# Designing a minibinder for a DZF domain-containing protein

The target is a DZF domain-containing protein from Hydatigena taeniaeformis.

Target sequence: MVIVSPPDQSVAHAAIVHARWAEERAAHANVKALIRLLKDLRRRYVGFNHLTPWQVDLLAFHAVMHTPTDAPLPLSVAFRRVIQLLAAGLFLPGSAGIIDPCEPQSRRVHVSLSLIQQDELCCAAQTMCTILNLGKFSAIFSNLHPSKPITLAELVETANALPGEKIALPEPIHLEPHFTAPDTTAEPEMVP

Starting binder: MSDDDDFDNLSPEQKEYLDLFLKNLVGLLDKMEEDGASPEEINKSADKAVKKADKEMAKLAKKN

The two are predicted to dock like this:
Amino acid sequence: MVIVSPPDQSVAHAAIVHARWAEERAAHANVKALIRLLKDLRRRYVGFNHLTPWQVDLLAFHAVMHTPTDAPLPLSVAFRRVIQLLAAGLFLPGSAGIIDPCEPQSRRVHVSLSLIQQDELCCAAQTMCTILNLGKFSAIFSNLHPSKPITLAELVETANALPGEKIALPEPIHLEPHFTAPDTTAEPEMVP
Amino acid sequence: MSDDDDFDNLSPEQKEYLDLFLKNLVGLLDKMEEDGASPEEINKSADKAVKKADKEMAKLAKKN
């Protein structure tokens, strides 16, 4: 009879399962390196700081290994691919996303992010995608130990200090209208 | 496929250099963390790598 099931034990179980999956499936050097790079982005940037370690593992695995031939992508290609996928809305509400391989139901791994978090992540990725397209990738890797997460405005300012074309901040999405949770109170009842 | 290159204005040589830079940065970060380097030491070492990369990327852009 199980009387007590504290949250710490549930978290420890998930972490063990995730670690075993990563050990078995994410062993490729480029996946490990991409995880390291994404953990750095997660630590430093507003938007990316919403990602969980598990979401980082799955993103990296997907970006490197999910290819038509199962051949792993080069690290630079996979890094750009993660940014491109997130910028295109991979972790937005309408996206199929990445299915969590450790869940018994085919649950999309990004459902744990709030709508605001999903939007901030998408905007951050869009800004980084622009920076990558201009060859200013080094701006992404400056200030490796900030005291607070780096904002998009700070990232743009860093990129604009480099020679070349200037980047404007993306226009803010107007009061998050696209990412409000679906209205479940107006659910149409279709009973087949 | 060539469709992946539409988001990048980078030449093939710049893409190859970016791959090398990222691998070296991962190695640098892993080594310095293993050695217990301070945040200031890590920032200084990474800044040198970033400055070198900026020079190389600019040089490669001019050959386009």

Every structure and every verdict on binding here comes from a computed prediction of the interface, and none is measured.

1. What do D19Q, L29N and D54Y do to the starting binder? Prediction: the variant is expected to bind much more weakly. In the starting binder's first helix, D19 hydrogen-bonds to target S76 and the backbone of L75 and S76, while L29 rests against target R36. In the second helix, D54 hydrogen-bonds to target S138. The variant cannot be placed reliably, so disruption of these bonds is only a possible cause. The starting design remains the running best.

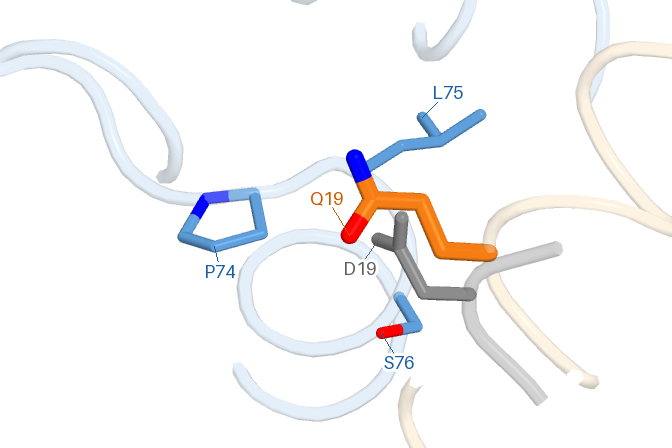
Binder mutation D19Q beside target P74, L75 and S76, with the old side chain gray, the new one orange and target residues blue. Dashes in these pictures mark polar contacts in a single prediction; the text counts only contacts that most of the models share.

2. How do L22M, V26I and P39V fare? Prediction: modelled binding is weaker, and the mutations are dropped. Binder L22 sits among target L37, L75, S76, F79 and F141, with V26 a turn away against target A33, R36 and L37. Binder P39, in the second helix, meets target H145. The largely hydrophobic patch may be sensitive to side-chain shape, but the variant's pose is too uncertain to tell.

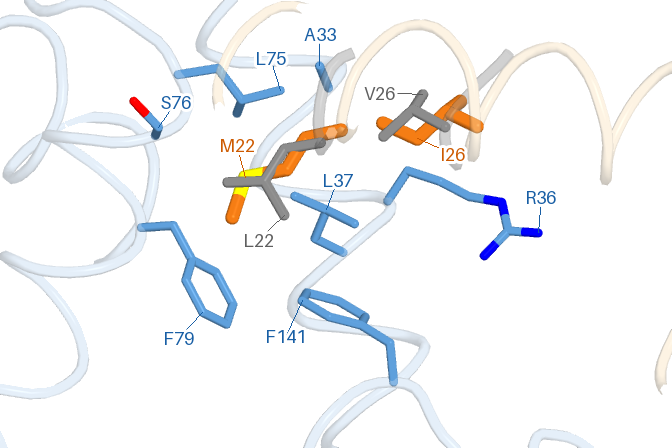
L22M and V26I with target A33, R36, L37, L75, F79 and F141.

3. What about K15E, L25A, L29A and D30Y, all in the first helix? Prediction: the set is expected to be deleterious, so the running best stands. Binder K15 only grazes target S76 and R80, but L25 packs against target F141, and L29 and D30 both engage target R36, the latter through a salt bridge. No dependable pose emerges. The alanines plausibly give up useful packing, and tyrosine cannot supply aspartate's charge.

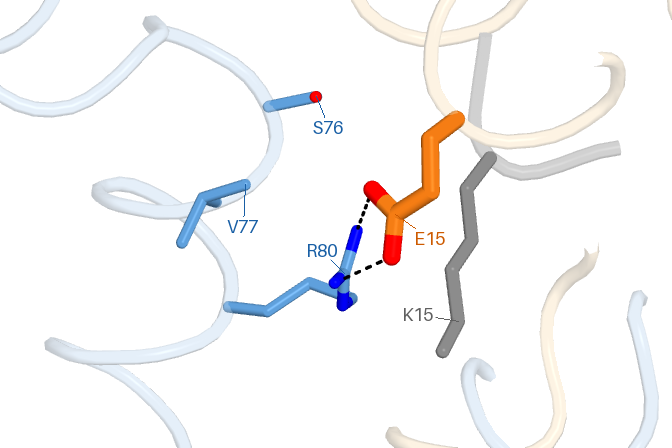
K15E near target S76, V77 and R80.

4. What follows from L18Y, P39K and A53N? Prediction: computed binding is far weaker, and nothing carries forward. Binder L18 and A53 reach target F137 from different helices, while P39 lies against target H145. Adding polar groups around that phenylalanine could be costly, although the new contacts are unresolved.

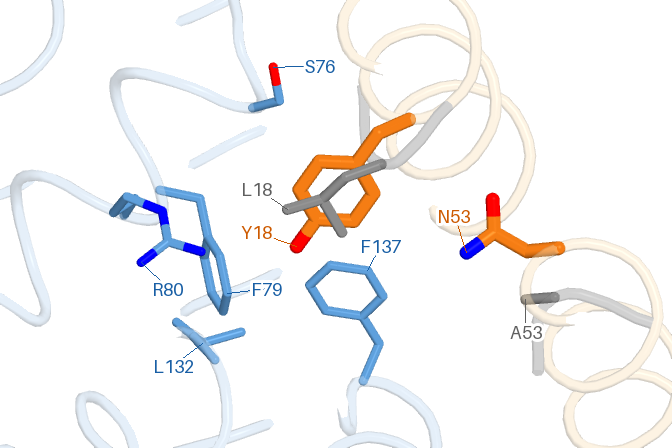
L18Y and A53N with target S76, F79, R80, L132 and F137.

5. How does the binder respond to D3S, K23Q, P39D and A46M? Prediction: it is expected to bind more tightly, and it becomes the running best. In the second helix, A46 touches target L144, whereas the longer M46 reaches target F141. Binder Q23 keeps lysine's contact with target L75 and adds a hydrogen bond to target N30. Position 3 makes no lasting contact either way. The gains appear to outweigh the loss of binder P39's packing against target H145 and N43's hydrogen bonds to the target backbone at L144 and H145, though no single mutation can take the credit.

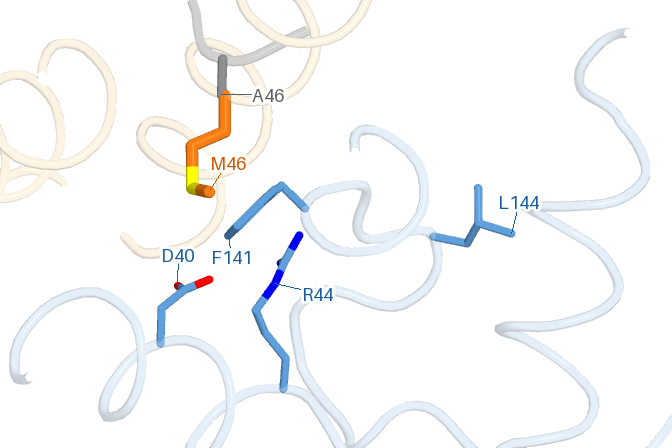
A46M with target D40, R44, F141 and L144.

6. What happens with D5E, D19L and L29A? Prediction: modelled binding is much weaker, leaving the trial 5 design in place. Binder D5, in the N-terminal loop, only brushes target R80. Leucine's side chain cannot make D19's hydrogen bonds to target L75 and S76, and alanine offers less surface than L29 to target R36 and D40. Either loss might matter, but there is no trustworthy pose to check.

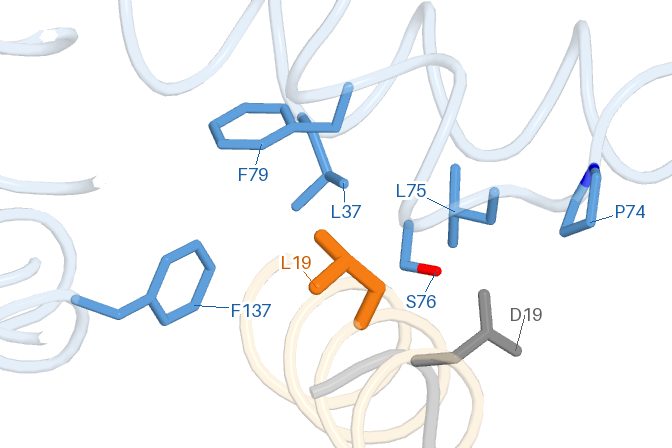
D19L with target P74, L75, S76 and F79.

7. Where do D8L, D19Y and V50L lead? Prediction: they are expected to be strongly deleterious and are set aside. Binder L8 still lies against target R80 and N133, but lacks D8's salt bridge to the former and backbone hydrogen bond to the latter. Binder Y19 merely skims target S76, with D19's hydrogen bonds gone. In the second helix, L50 adds target S142 to valine's contacts with S138 and F141. Extra packing seems a poor exchange for the polar interactions.

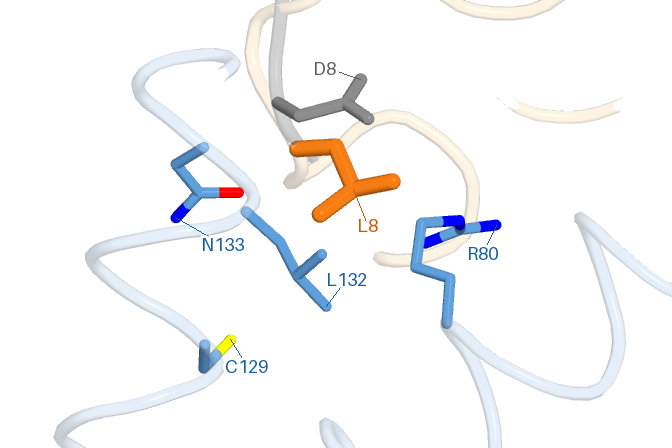
D8L beside target R80, C129, L132 and N133.

8. What is the effect of D8W, V26M and M46Y? Prediction: the variant is modelled to bind far more weakly, and the running best is unchanged. Tryptophan removes the charge that pairs binder D8 with target R80. The other mutations put larger side chains where V26 meets target A33, R36 and L37 and where M46 meets target F141. With the pose uncertain, lost charge and crowding remain conjectures.

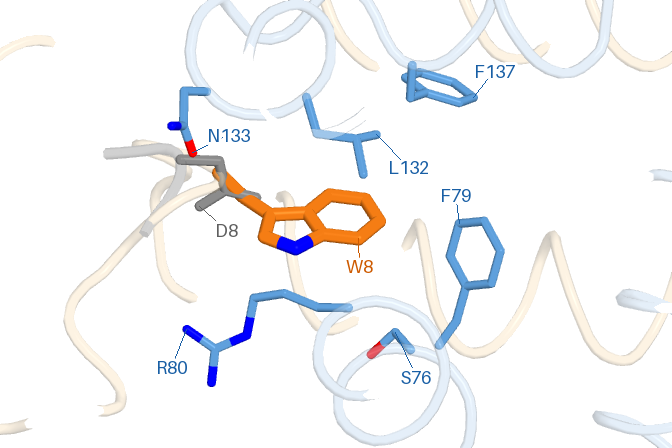
D8W with target R80, L132, N133 and F137.

9. How do K15F, V50I and M57S compare with the running best? Prediction: computed binding is much weaker, so they are discarded. Binder F15 gains packing against target S76, V77 and R80, but D8 loses its salt bridge to that arginine, and F7 leaves target Q84 and C129. Binder I50 touches target S142 in place of F141, while S57 trades methionine's contact with target F137 for a hydrogen bond to the G135 backbone. The new contacts apparently fail to repay those displaced.

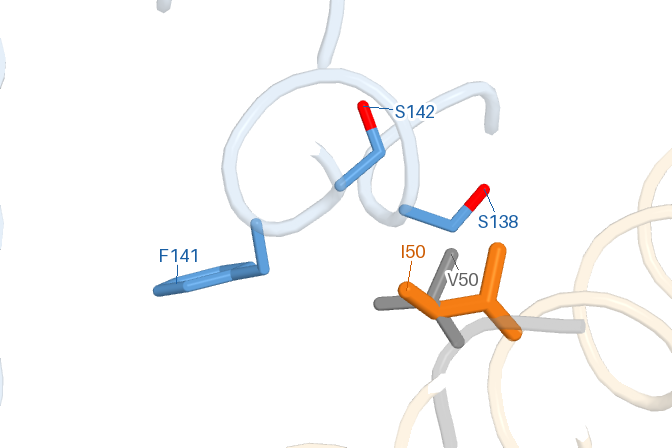
V50I beside target S138, F141 and S142.

10. What comes of F7S, K15Q and N43D? Prediction: the combination is expected to be deleterious and is not kept. Binder Q15 gains a hydrogen bond to target S76, and D43 replaces a hydrogen bond to target R43 with salt bridges to R43 and R44. In the loop, however, S7 retains none of F7's packing against target Q84, C129 and N133. Losing the ring may cost more than the polar gains return.

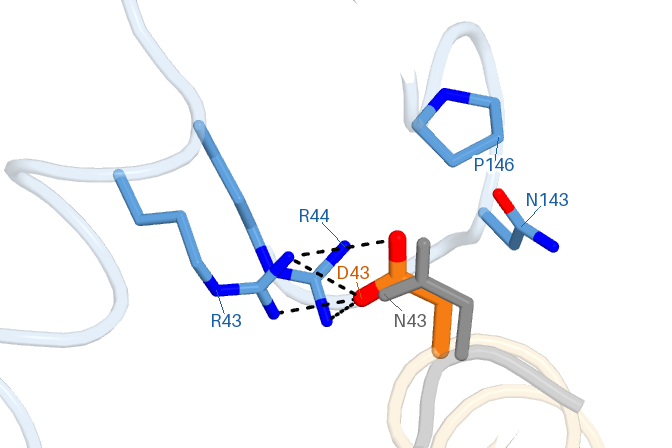
N43D with target R43, R44, N143 and P146.

11. What if the mutations are F7E, L29V and E33Y? Prediction: modelled binding is far weaker, and the trial 5 design stays. The binder again loses the F7 ring, along with the charge behind E33's salt bridge to target R36. Valine also has less reach than L29 toward target R36 and D40. Any of these could contribute, as the variant has no well-defined placement to distinguish them.

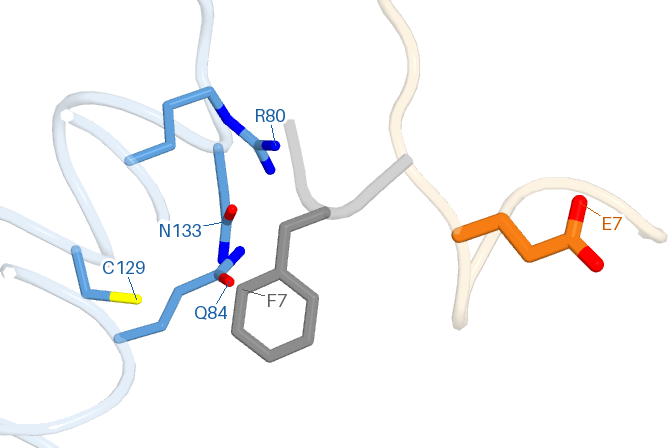
F7E, with the variant laid onto the earlier design's pose, near target R80, Q84, C129 and N133.

12. How do D5F, D47A and V50A play out? Prediction: the variant is expected to bind much more tightly, making it the running best. Where binder D5 hardly reaches target R80, F5 lies against target N133, L134, G135 and F137, an uncharged surface that plausibly suits a ring. Binder A47 settles against target S142, which D47 only grazes, and A50 keeps valine's contacts with target S138 and F141. The pose shifts, and binder N43 gains a hydrogen bond to the target S142 backbone. Smaller side chains may let the second helix sit closer, but their effect cannot be separated from that of F5.

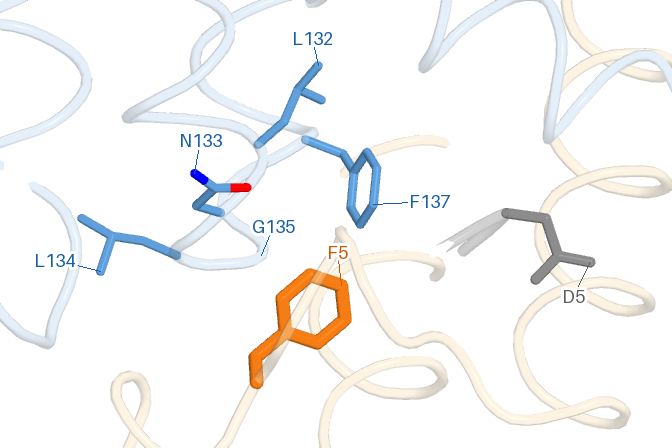
D5F, with the old binder laid onto the new pose, beside target N133, L134, G135 and F137.

13. What do F5H, E33Q and A53G change? Prediction: computed binding is weaker, so the trial 12 design is retained. The more polar H5 leaves F5's patch for target A87, Q126 and C129. Binder Q33 loses glutamate's marginal contact with target R36, and position 53 stays at the fringe of target F137. The loop's relocation is a plausible cause, though glycine may also destabilize the second helix.

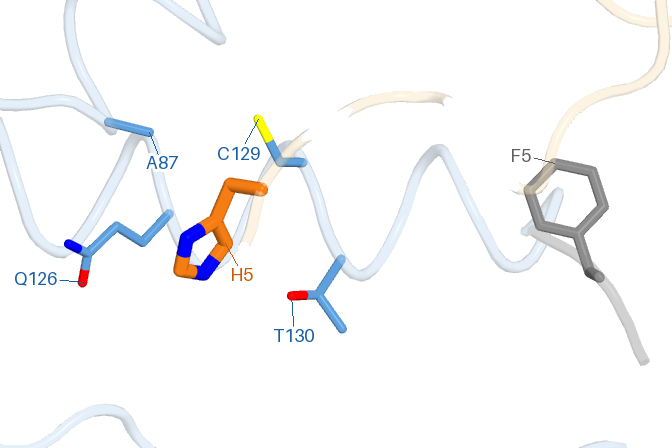
F5H, with the old binder laid onto the new pose, near target A87, Q126, C129 and T130.

14. What results from L22F, Q23F and A37Y? Prediction: the set is expected to be beneficial, and it joins the running best. Binder F22 keeps leucine's contacts with target L37, L75, S76 and F79 and extends to F137 and F141. Binder F23 rests against target A33 and L75, whereas Q23 by now only brushes L75. Y37, between the binder's helices, makes no stable contact, just like the alanine it replaces. Fuller coverage of the hydrophobic patch is the likeliest explanation.

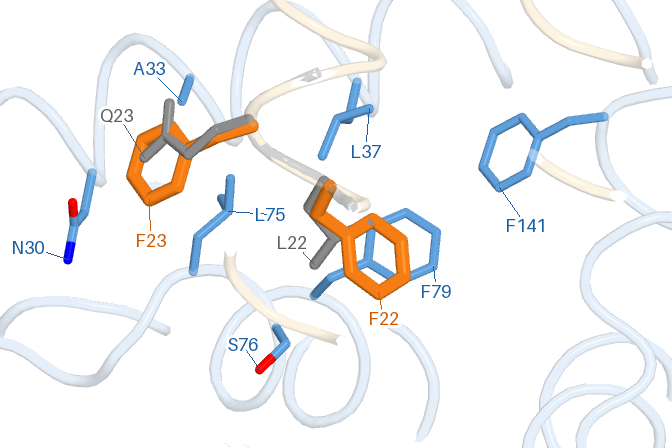
L22F and Q23F with target A33, L37, L75, S76, F79 and F141.

15. How does the design fare with F22Y, F23Y, N43H and M46Q? Prediction: it is modelled to bind more weakly, and the mutations are dropped. Binder Y22 loses contact with target F137, and Y23 swaps target A33 for a hydrogen bond to N30. Binder H43 lacks asparagine's hydrogen bonds to target R44 and S142, while Q46 bonds to target R44 but gives up F141. The added polar groups seem not to compensate for the lost packing and bonds.

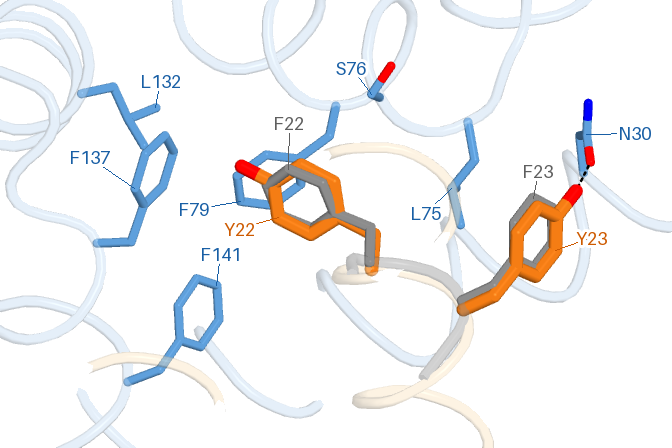
F22Y and F23Y with target N30, L75, F79, F137 and F141.

The overall best is the trial 14 design, predicted to bind much more tightly than the start, with a confidently modelled interface. Relative to the starting binder, it carries D3S, D5F, L22F, K23F, A37Y, P39D, A46M, D47A and V50A.

Final binder: MSSDFDFDNLSPEQKEYLDLFFFNLVGLLDKMEEDGYSDEEINKSMAKAAKKADKEMAKLAKKN

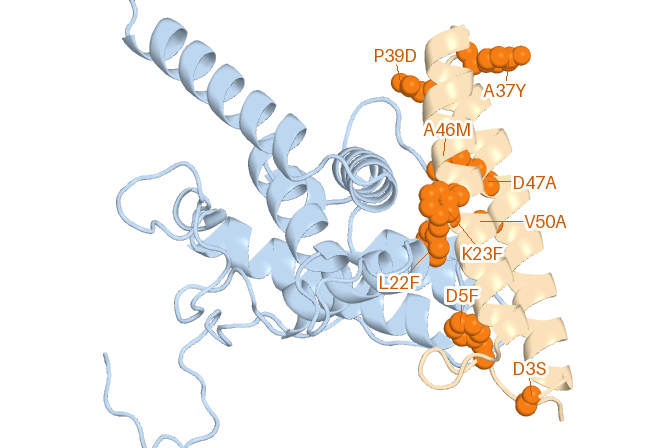
The final complex, with the target pale blue, the binder pale orange and side chains that differ from the start as orange spheres.

What does this target want from a binder? Mutations always come in groups here, so preferences at single positions are inferences. The predictions favor a hydrophobic face over target L37, L75, F79, F137 and F141, built from binder F22 and F23 with L18, F21, L25, V26, M46 and M57. They also favor phenylalanine at binder loop positions 5 and 7, and small side chains at 47 and 50, opposite target S142 and S138.

Around that face, the favored designs keep specific polar partners: binder D8 with target R80, D19 with target S76, D30 and E33 with target R36, N43 with target R44 and S142, and D54 with target S138. The predictions argue against replacing binder D8 or D19, shortening L29, enlarging position 50, or exchanging the phenylalanines at 5, 7, 22 and 23 for more polar residues.